Reading a minibinder interface on a putative quinol monooxygenase

The starting design was a 74-residue minibinder that rested mainly by its first helix against a putative quinol monooxygenase from Eubacteriales. Nothing was measured in a lab: every structure and outcome here was computed.

Target sequence: MSQSVITLNVIYTLKPGMASAFLNALAEDGVLDRIRQEAGCLQYEMFAAADTPDRLLLAEQWDSQANMDAHVAGPHFKTMQSIEGLHVDGVEVRRFDPPKD

Starting binder: NDYFYPDPSEEELELRIEPNLNAYRRLFTYLYQGGLSDELMDEVYEDGMEFFKDNPEARERVKEYYREYEEAKQ

Predicted structure:
């Protein structure tokens, strides 16, 4: 089992009424699929909050800090930031490191 | 560096001040709370300072966002 798996829960607060537009922009661009193909990307999935409009969870898992750093320095993360700029008011990130034996 | 317009006109830059400030704030938050390296934090800071090179008020706001996380590290 991988020993360096890093989990991020990225919680987005969208501008009012913008969640569908945000998800559509991501789908039209295809950036989520490109990120999923990056080295070390184990999960990159968007979930909608069932009871809270305009709140989304991006679930990320990376197999190492090095691959996560490379993702953030890379072009697809920049594309994510650009699409976020049109739709997102705020972000919160919760990081979970692998358990120790 | 320009996520929306690589060489924005003066009019385009004015329309993008608040959205770009919010973009830098979100990015600092992601890097800090996500546990990314201090090197990436510094790179984003330098990028924001260059992006707003002709806007002293915006540069101060980028500095404020950056300092929030520097102080939290202590």
């Amino acid at each position: 089992m991988s020993q360096s798996v890093i989990t991020l829960n990225v919680i987005y607060t969208l501008k009012p009424g913008m969640a569908s537009a945000f998800l559509n922009a991501l789908a039209e661009d295809g950036v989520l699929d490109r990120i999923r193909q990056e080295a070390g990307c184990l999960q990159y999935e968007m979930f909608a909050a069932a009871d809270t409009p305009d709140r989304l969870l991006l679930a990320e898992q990376w197999d190492s800090q090095a691959n996560m750093d490379a993702h953030v320095a890379g072009p697809h993360f920049k594309t994510m930031q650009s699409i976020e700029g049109l739709h997102v008011d705020g972000v919160e990130v919760r990081r979970f490191d692998p358990p120790k034996d | 560096n320009d996520y929306f317009y690589p060489d924005p006109s003066e009019e385009e830059l004015e329309l993008r001040i608040e959205p770009n400030l919010n973009a830098y704030r979100r990015l600092f938050t992601y890097l800090y709370q996500g546990g990314l390296s201090d090197e990436l934090m510094d790179e984003v800071y330098e990028d924001g300072m260059e992006f707003f090179k002709d806007n002293p008020e915006a540069r101060e706001r980028v500095k404020e966002y950056y300092r929030e996380y520097e102080e939290a590290k202590q």

The binder's Tyr30 lay against the target's Leu8, Val10, Phe77 and Val93 and hydrogen-bonded to its Glu60. Binder residues Asn22, Arg26, Thr29 and Gln33 ran along the target from Glu84 to Val93, while binder Leu27 met target Phe77 and Gln81. The binder's Gly34 and Gly35 made backbone hydrogen bonds to target Arg95, and its Leu36 and Leu40 reached the target helix bearing Val72.

A script chose the edits, all in the binder. Each mutant was built on and compared with the current lead, initially the starting design.

Flag on F4L, Q33I, G35S and L36M: a large predicted affinity loss. The mutant could not be placed reliably on the target, so its contacts gave no explanation. Binder Gly35 had hydrogen-bonded through its backbone to target Gln65 and Arg95, and serine might restrict that loop, but no edit could be singled out.

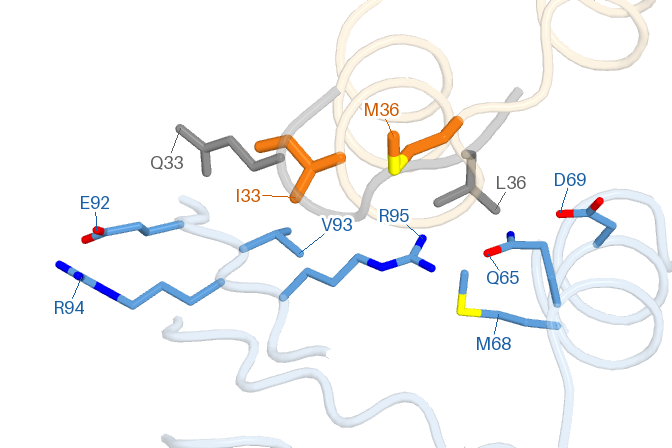
L36M and Q33I near target Met68, Asp69 and Val93, with old side chains gray, new ones orange and target residues blue. In every panel, a dashed line is a polar contact in that particular model; the description keeps to bonds found in a majority of the models.

The P19S variant seemed, by prediction, to bind about as strongly as the current lead. Proline at this first-helix position had no steady target contact, and serine only grazed target Gly85, so little was gained or lost. The edit was not kept.

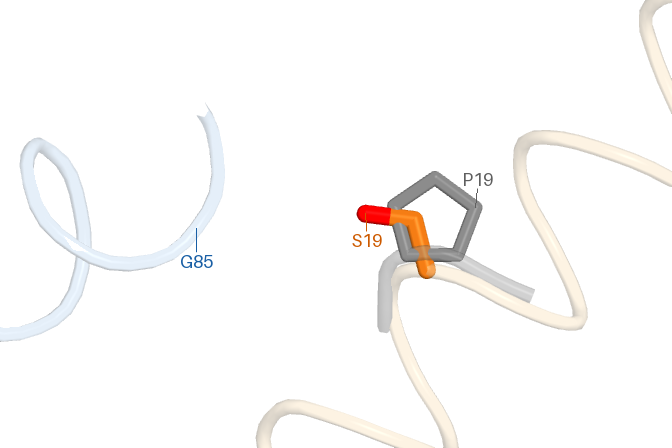
P19S beside target Gly85.

Bottom line on R26L: improved predicted binding. Arginine had formed a salt bridge with target Glu84 while lying against it and Val88, Gly90 and Val91. Leucine gave up the bridge but kept those neighbors, and its compact hydrocarbon probably suited the valines better. Nearby, binder Pro19 gained contact with target Leu86, and binder Asn22 with target Gly85, although the binder's loop lost contacts with Gln65 and Asp69. This mutant became the current lead.

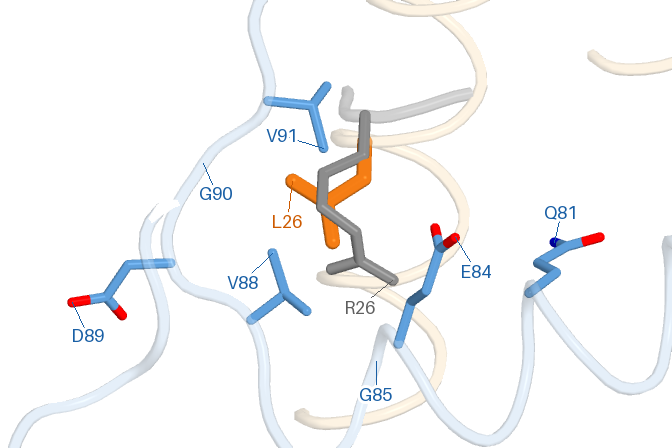
R26L among target Glu84, Val88, Gly90 and Val91.

Flag on Y24E and L40K: a steep fall in predicted affinity. No dependable binding arrangement emerged. Binder Leu40, in the second helix, had covered target Val72, where a charged lysine might fit poorly. Binder Tyr24 had no steady target contact, though it could have supported the binder's own fold. Both edits were dropped.

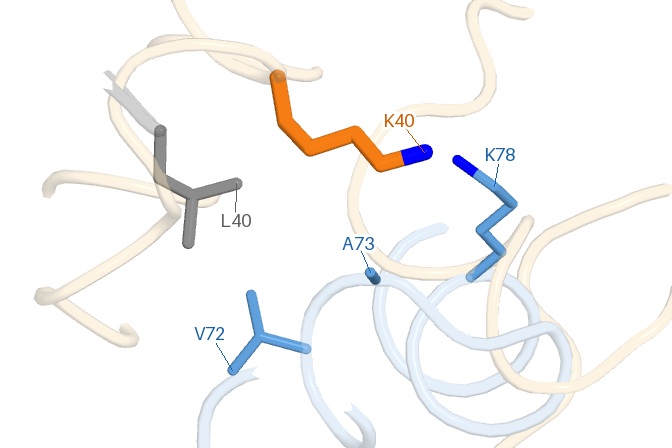
L40K near target Val72, Ala73 and Lys78, with the mutant laid onto the earlier design's pose.

The A23P and L26I variant was predicted to bind far less strongly than the current lead. Isoleucine still reached target Val88 and Val91, but not Glu84 or Gly90. Proline settled against target Gly85, while binder Asn22 lost its hydrogen bond there. Proline lacks the amide hydrogen a helix uses, and isoleucine branches close to the backbone, so either could have disturbed the fit.

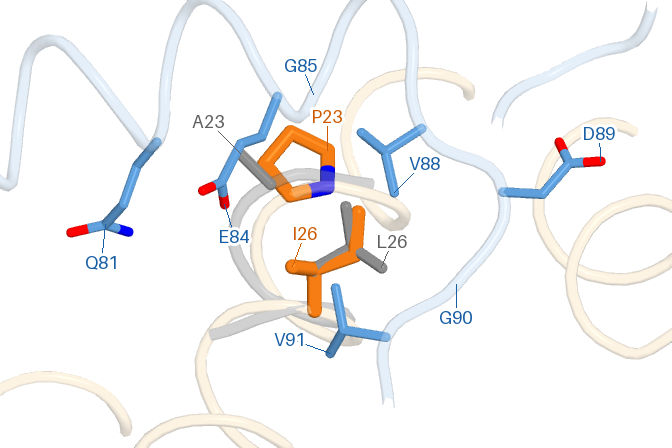
L26I and A23P near target Gly85, Val88 and Val91.

Bottom line on P19I, Q33T, G34Y and L36D: much poorer predicted binding. Ile19 added contact with target Gly85, and Tyr34 spread over target Met68, Asp69 and Val72, hydrogen-bonding to Asp69. But Thr33 lacked glutamine's hydrogen bond to the target's Val93 backbone, and Asp36 abandoned the greasy Met68 and Val72 surface that leucine had covered. The new contacts apparently could not make up for such losses.

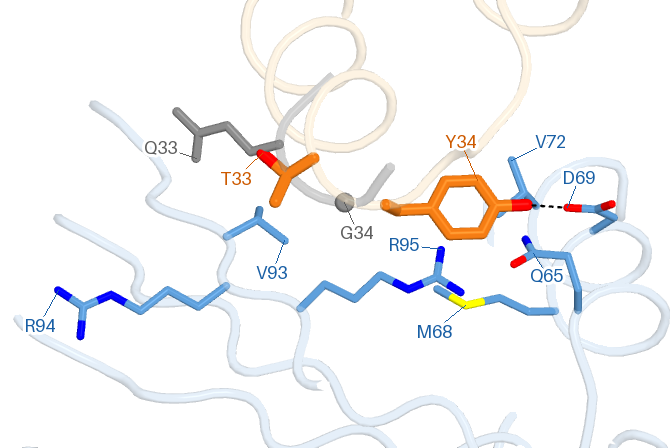
G34Y and Q33T near target Met68, Asp69, Val72 and Val93.

Flag on Y30V and L36V: a predicted affinity loss. Valine at 30 touched target Val91 and Val93, giving up tyrosine's reach to Leu8, Val10 and Phe77 and its hydrogen bond to Glu60. Valine at 36 retained target Val72 but lost Met68. Binder Leu31 picked up target Val72 and Phe77, yet the shorter side chains probably left the interface underfilled.

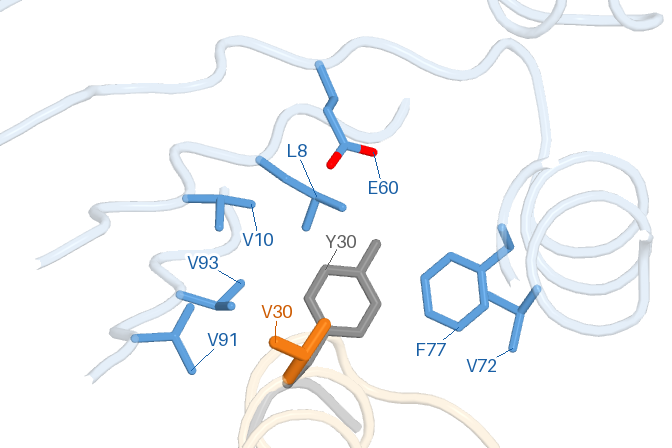
Y30V among target Leu8, Val10, Glu60, Phe77 and Val93.

The A23V, L27Q, L31Y and L36I variant seemed to bind less strongly than the current lead in the prediction. Val23 met target Gln81, Tyr31 met target Val72 and Phe77, and Ile36 kept leucine's partners. However, polar Gln27 lost leucine's contact with the target's Phe77 ring, and binder Leu40 shifted from target Val72 to Asp69. Either loss of nonpolar contact might have mattered.

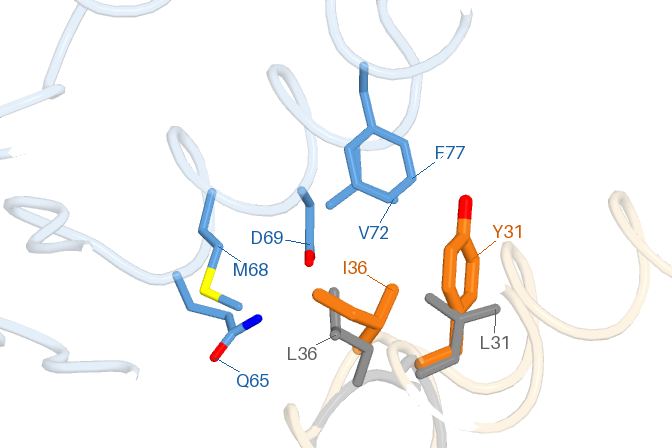
L36I and L31Y near target Met68, Val72 and Phe77.

Bottom line on L31W and G35Q: far weaker predicted binding. Leu31 had skimmed target Val72, whereas tryptophan found no steady partner. Gln35 reached target Leu8 and Val93, and binder Tyr30 lost Leu8 and traded its hydrogen bond with target Glu60 for one with Glu84. The added bulk appeared to have shifted the binder, and a new salt bridge from its Asp47 to target Lys78 did not rescue it.

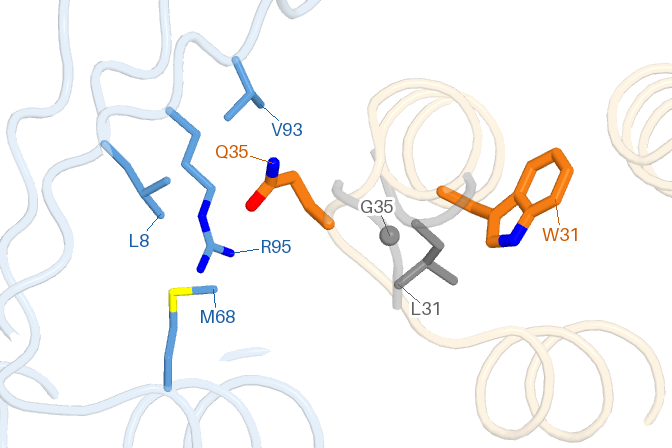
G35Q and L31W near target Leu8, Met68 and Val93, with the old binder laid onto the new pose.

Flag on P19S and A23M: a predicted affinity gain. Serine retained proline's contact with target Leu86. Alanine had only brushed target Gln81 and Gly85, whereas the longer, flexible methionine lay along Gln81 and Ser82. P19S alone had been neutral, which hinted at methionine, but that comparison preceded R26L and did not settle the credit. Both edits entered the current lead.

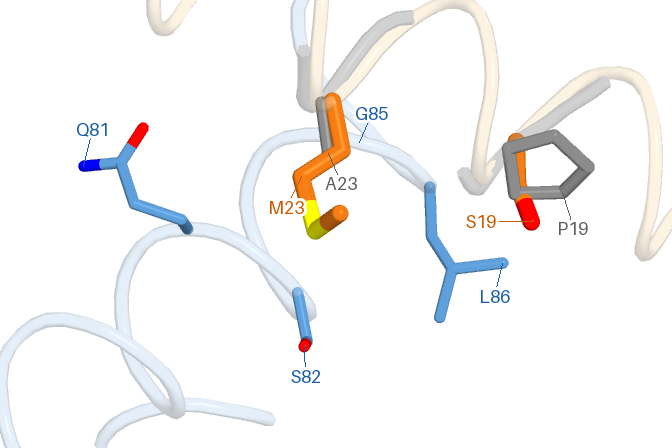
A23M and P19S near target Gln81, Ser82 and Leu86.

The S19Y, L26E, L31W and L40W variant was expected to bind much less strongly than the current lead. Its placement was too uncertain for contacts to be read. Glutamate at 26 would have put a negative charge by target Glu84 and its nonpolar neighbors, and the large rings might have crowded the interface, but these remained guesses.

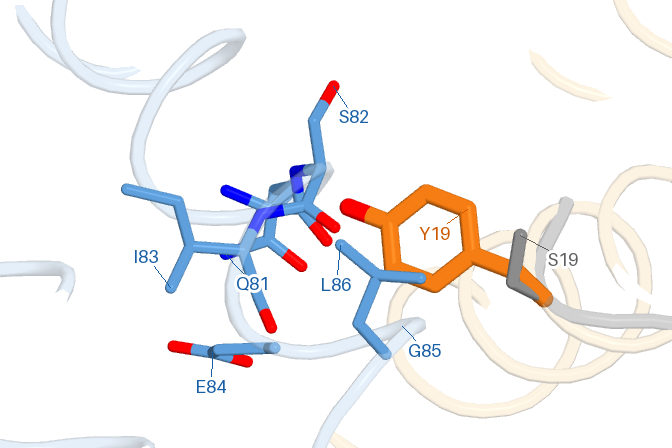
S19Y near target Gly85 and Leu86, with the mutant laid onto the earlier design's pose.

Bottom line on M23F: sharply poorer predicted binding. Phenylalanine touched target Gln81 and Ser82 just as methionine had. Binder Ser19 lost target Leu86, while contacts with Glu60, Asp69 and Arg95 appeared elsewhere. The contacts did not explain so large a drop, though a rigid ring may have sat awkwardly against this target helix.

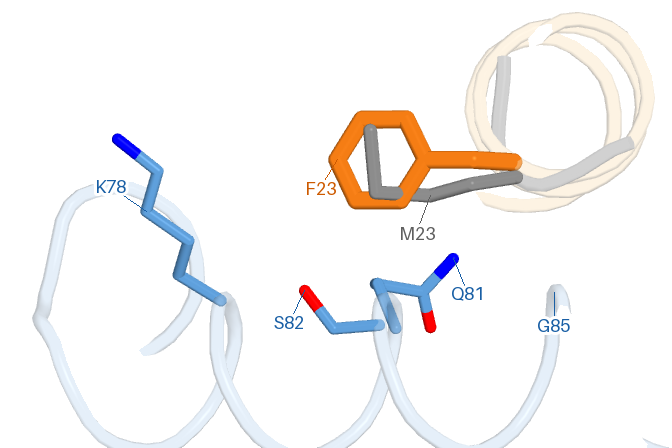
M23F against target Gln81 and Ser82.

Flag on Y24V and L36M: lower predicted affinity. Neither residue at 24 held a target contact, and Met36 covered target Met68 and Val72 as leucine had. The contacts therefore left the loss unexplained, and the current lead stood.

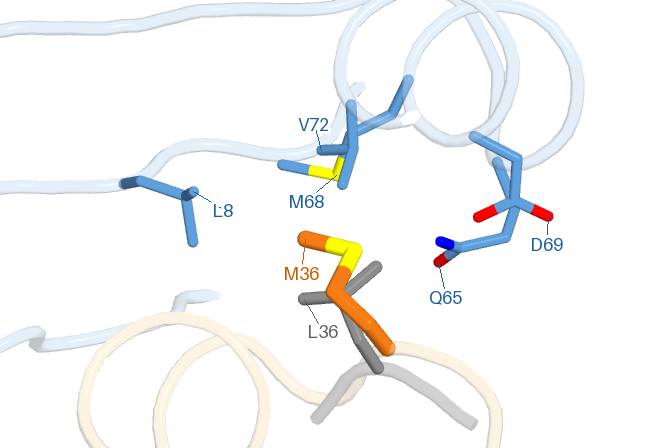
L36M near target Met68 and Val72.

The G34A, L36F, L40I and V44K variant seemed, as modelled, to bind more strongly than the current lead. Ala34, at the end of the first helix, kept the backbone hydrogen bond to target Arg95 and added contact with Leu8. Phe36 set a broader nonpolar face against target Met68 and Val72. In the second helix, Ile40 met target Asp69 where leucine had skimmed Val72, and Lys44 hydrogen-bonded to the Val72 backbone where valine had made no steady contact. Any of these could have helped, and all were carried forward.

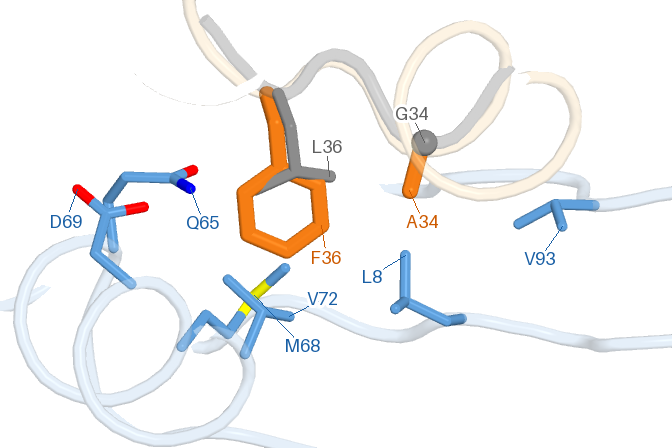
L36F and G34A near target Leu8, Met68 and Val72.

Bottom line on Y30W, Q33K, A34F and F36L: much worse predicted binding. Phe34 took over target Leu8, Val10, Phe77 and Val93, formerly the partners of binder Tyr30, while Trp30 touched only Val91 and made no bond to Glu60. Lys33 lacked the hydrogen bond to target Val93, Leu36 missed Met68, and binder Leu27 and Thr29 lost their contacts. Filling the same pocket from another position apparently unseated the helix.

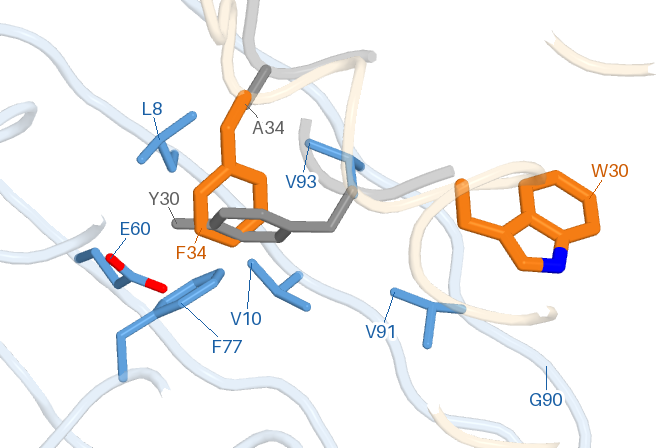
A34F and Y30W among target Leu8, Val10, Glu60, Phe77 and Val91.

Flag on R25N: essentially no change in predicted affinity. Arginine in the first helix had hydrogen-bonded to the backbone of target Asp89. The shorter asparagine made no steady contact, while binder Leu31 gained one with target Val72. The bond seemed dispensable or easily offset, and the current lead kept Arg25.

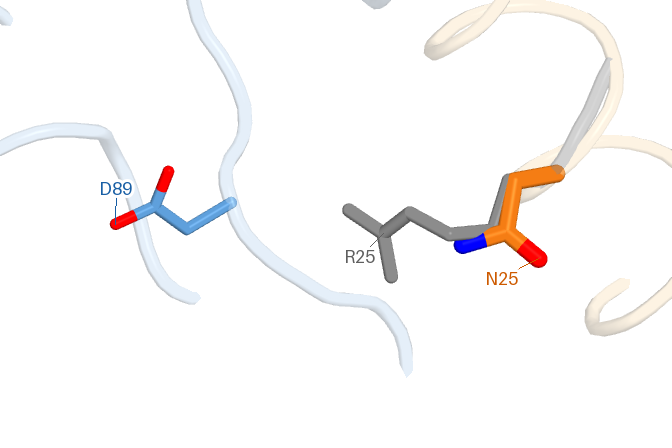
R25N beside target Asp89.

The M23G variant was predicted to bind about as strongly as the current lead. Methionine had rested on target Gln81, whereas glycine hardly met Gln81 or Gly85. Binder Tyr24 and Asp47 gained a hydrogen bond and a salt bridge, respectively, to target Lys78, perhaps compensating. Methionine stayed, but it was not essential in this setting.

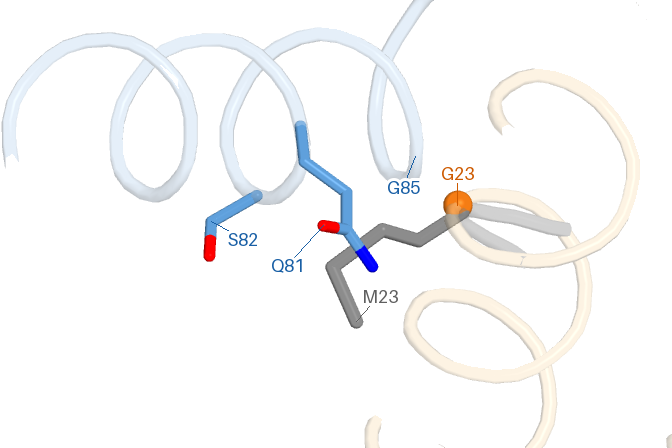
M23G near target Gln81 and Gly85.

Bottom line on D2E and Y24V: predicted binding about the same. Neither position had a steady target contact before or after, though binder Leu31 gained one with target Val72. Tolerance of Val24 here suggested that L36M had caused the earlier loss when paired with Y24V, although the lead had since changed. Neither edit was kept.

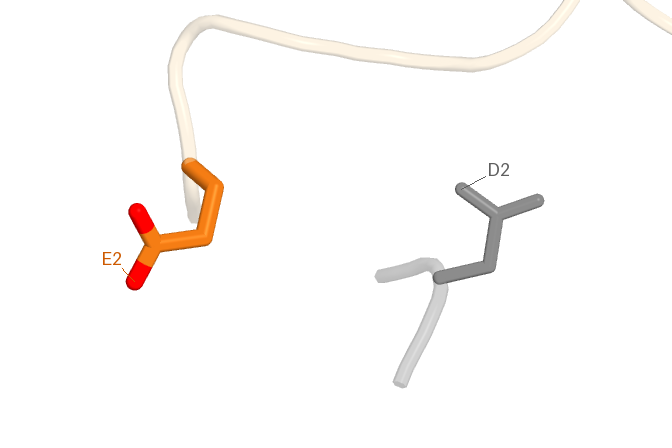
D2E, with the old binder laid onto the new pose and no target residue close enough to draw.

The best design overall carried P19S, A23M, R26L, G34A, L36F, L40I and V44K. It had a confidently modelled interface and was predicted to bind far better than the start.

Final binder: NDYFYPDPSEEELELRIESNLNMYRLLFTYLYQAGFSDEIMDEKYEDGMEFFKDNPEARERVKEYYREYEEAKQ

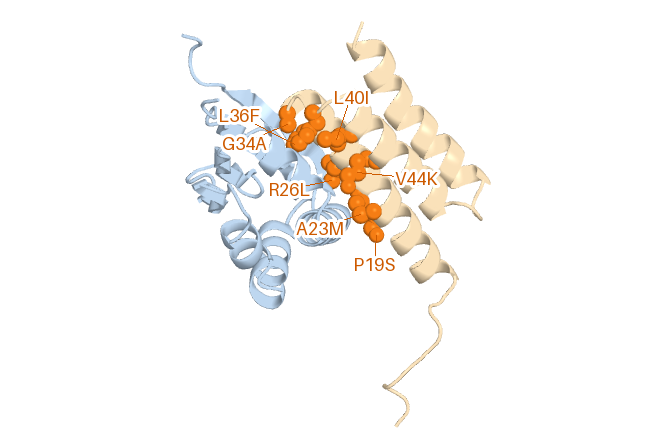
The final complex, with the target pale blue, the binder pale orange and side chains that differ from the start as orange spheres.

For this target, the predictions favored a helix anchored by binder Tyr30, with its ring among target Leu8, Val10, Phe77 and Val93 and its hydroxyl available to Glu60. They favored leucine at 26 over target Val88 and Val91, the only gain traced to a single edit. The best design also kept Leu27 against target Phe77, Thr29 against Val91, and hydrogen bonds from Asn22 and Gln33 to the target's backbone.

Farther along the binder, the favored combination was a small alanine at 34, glycine at 35, phenylalanine at 36 over target Met68 and Val72, isoleucine at 40, and lysine at 44 reaching the Val72 backbone. Binder position 23 accepted methionine or glycine, and modest changes at 2, 19, 24 and 25 could be tolerated.

The clearest thing to avoid was phenylalanine at binder position 23. Less certainly, since these edits came in groups, the predictions disfavored replacing Tyr30, Gln33 or Gly35, proline at 23, large rings at 31 or 34, and charged side chains at 26, 36 or 40.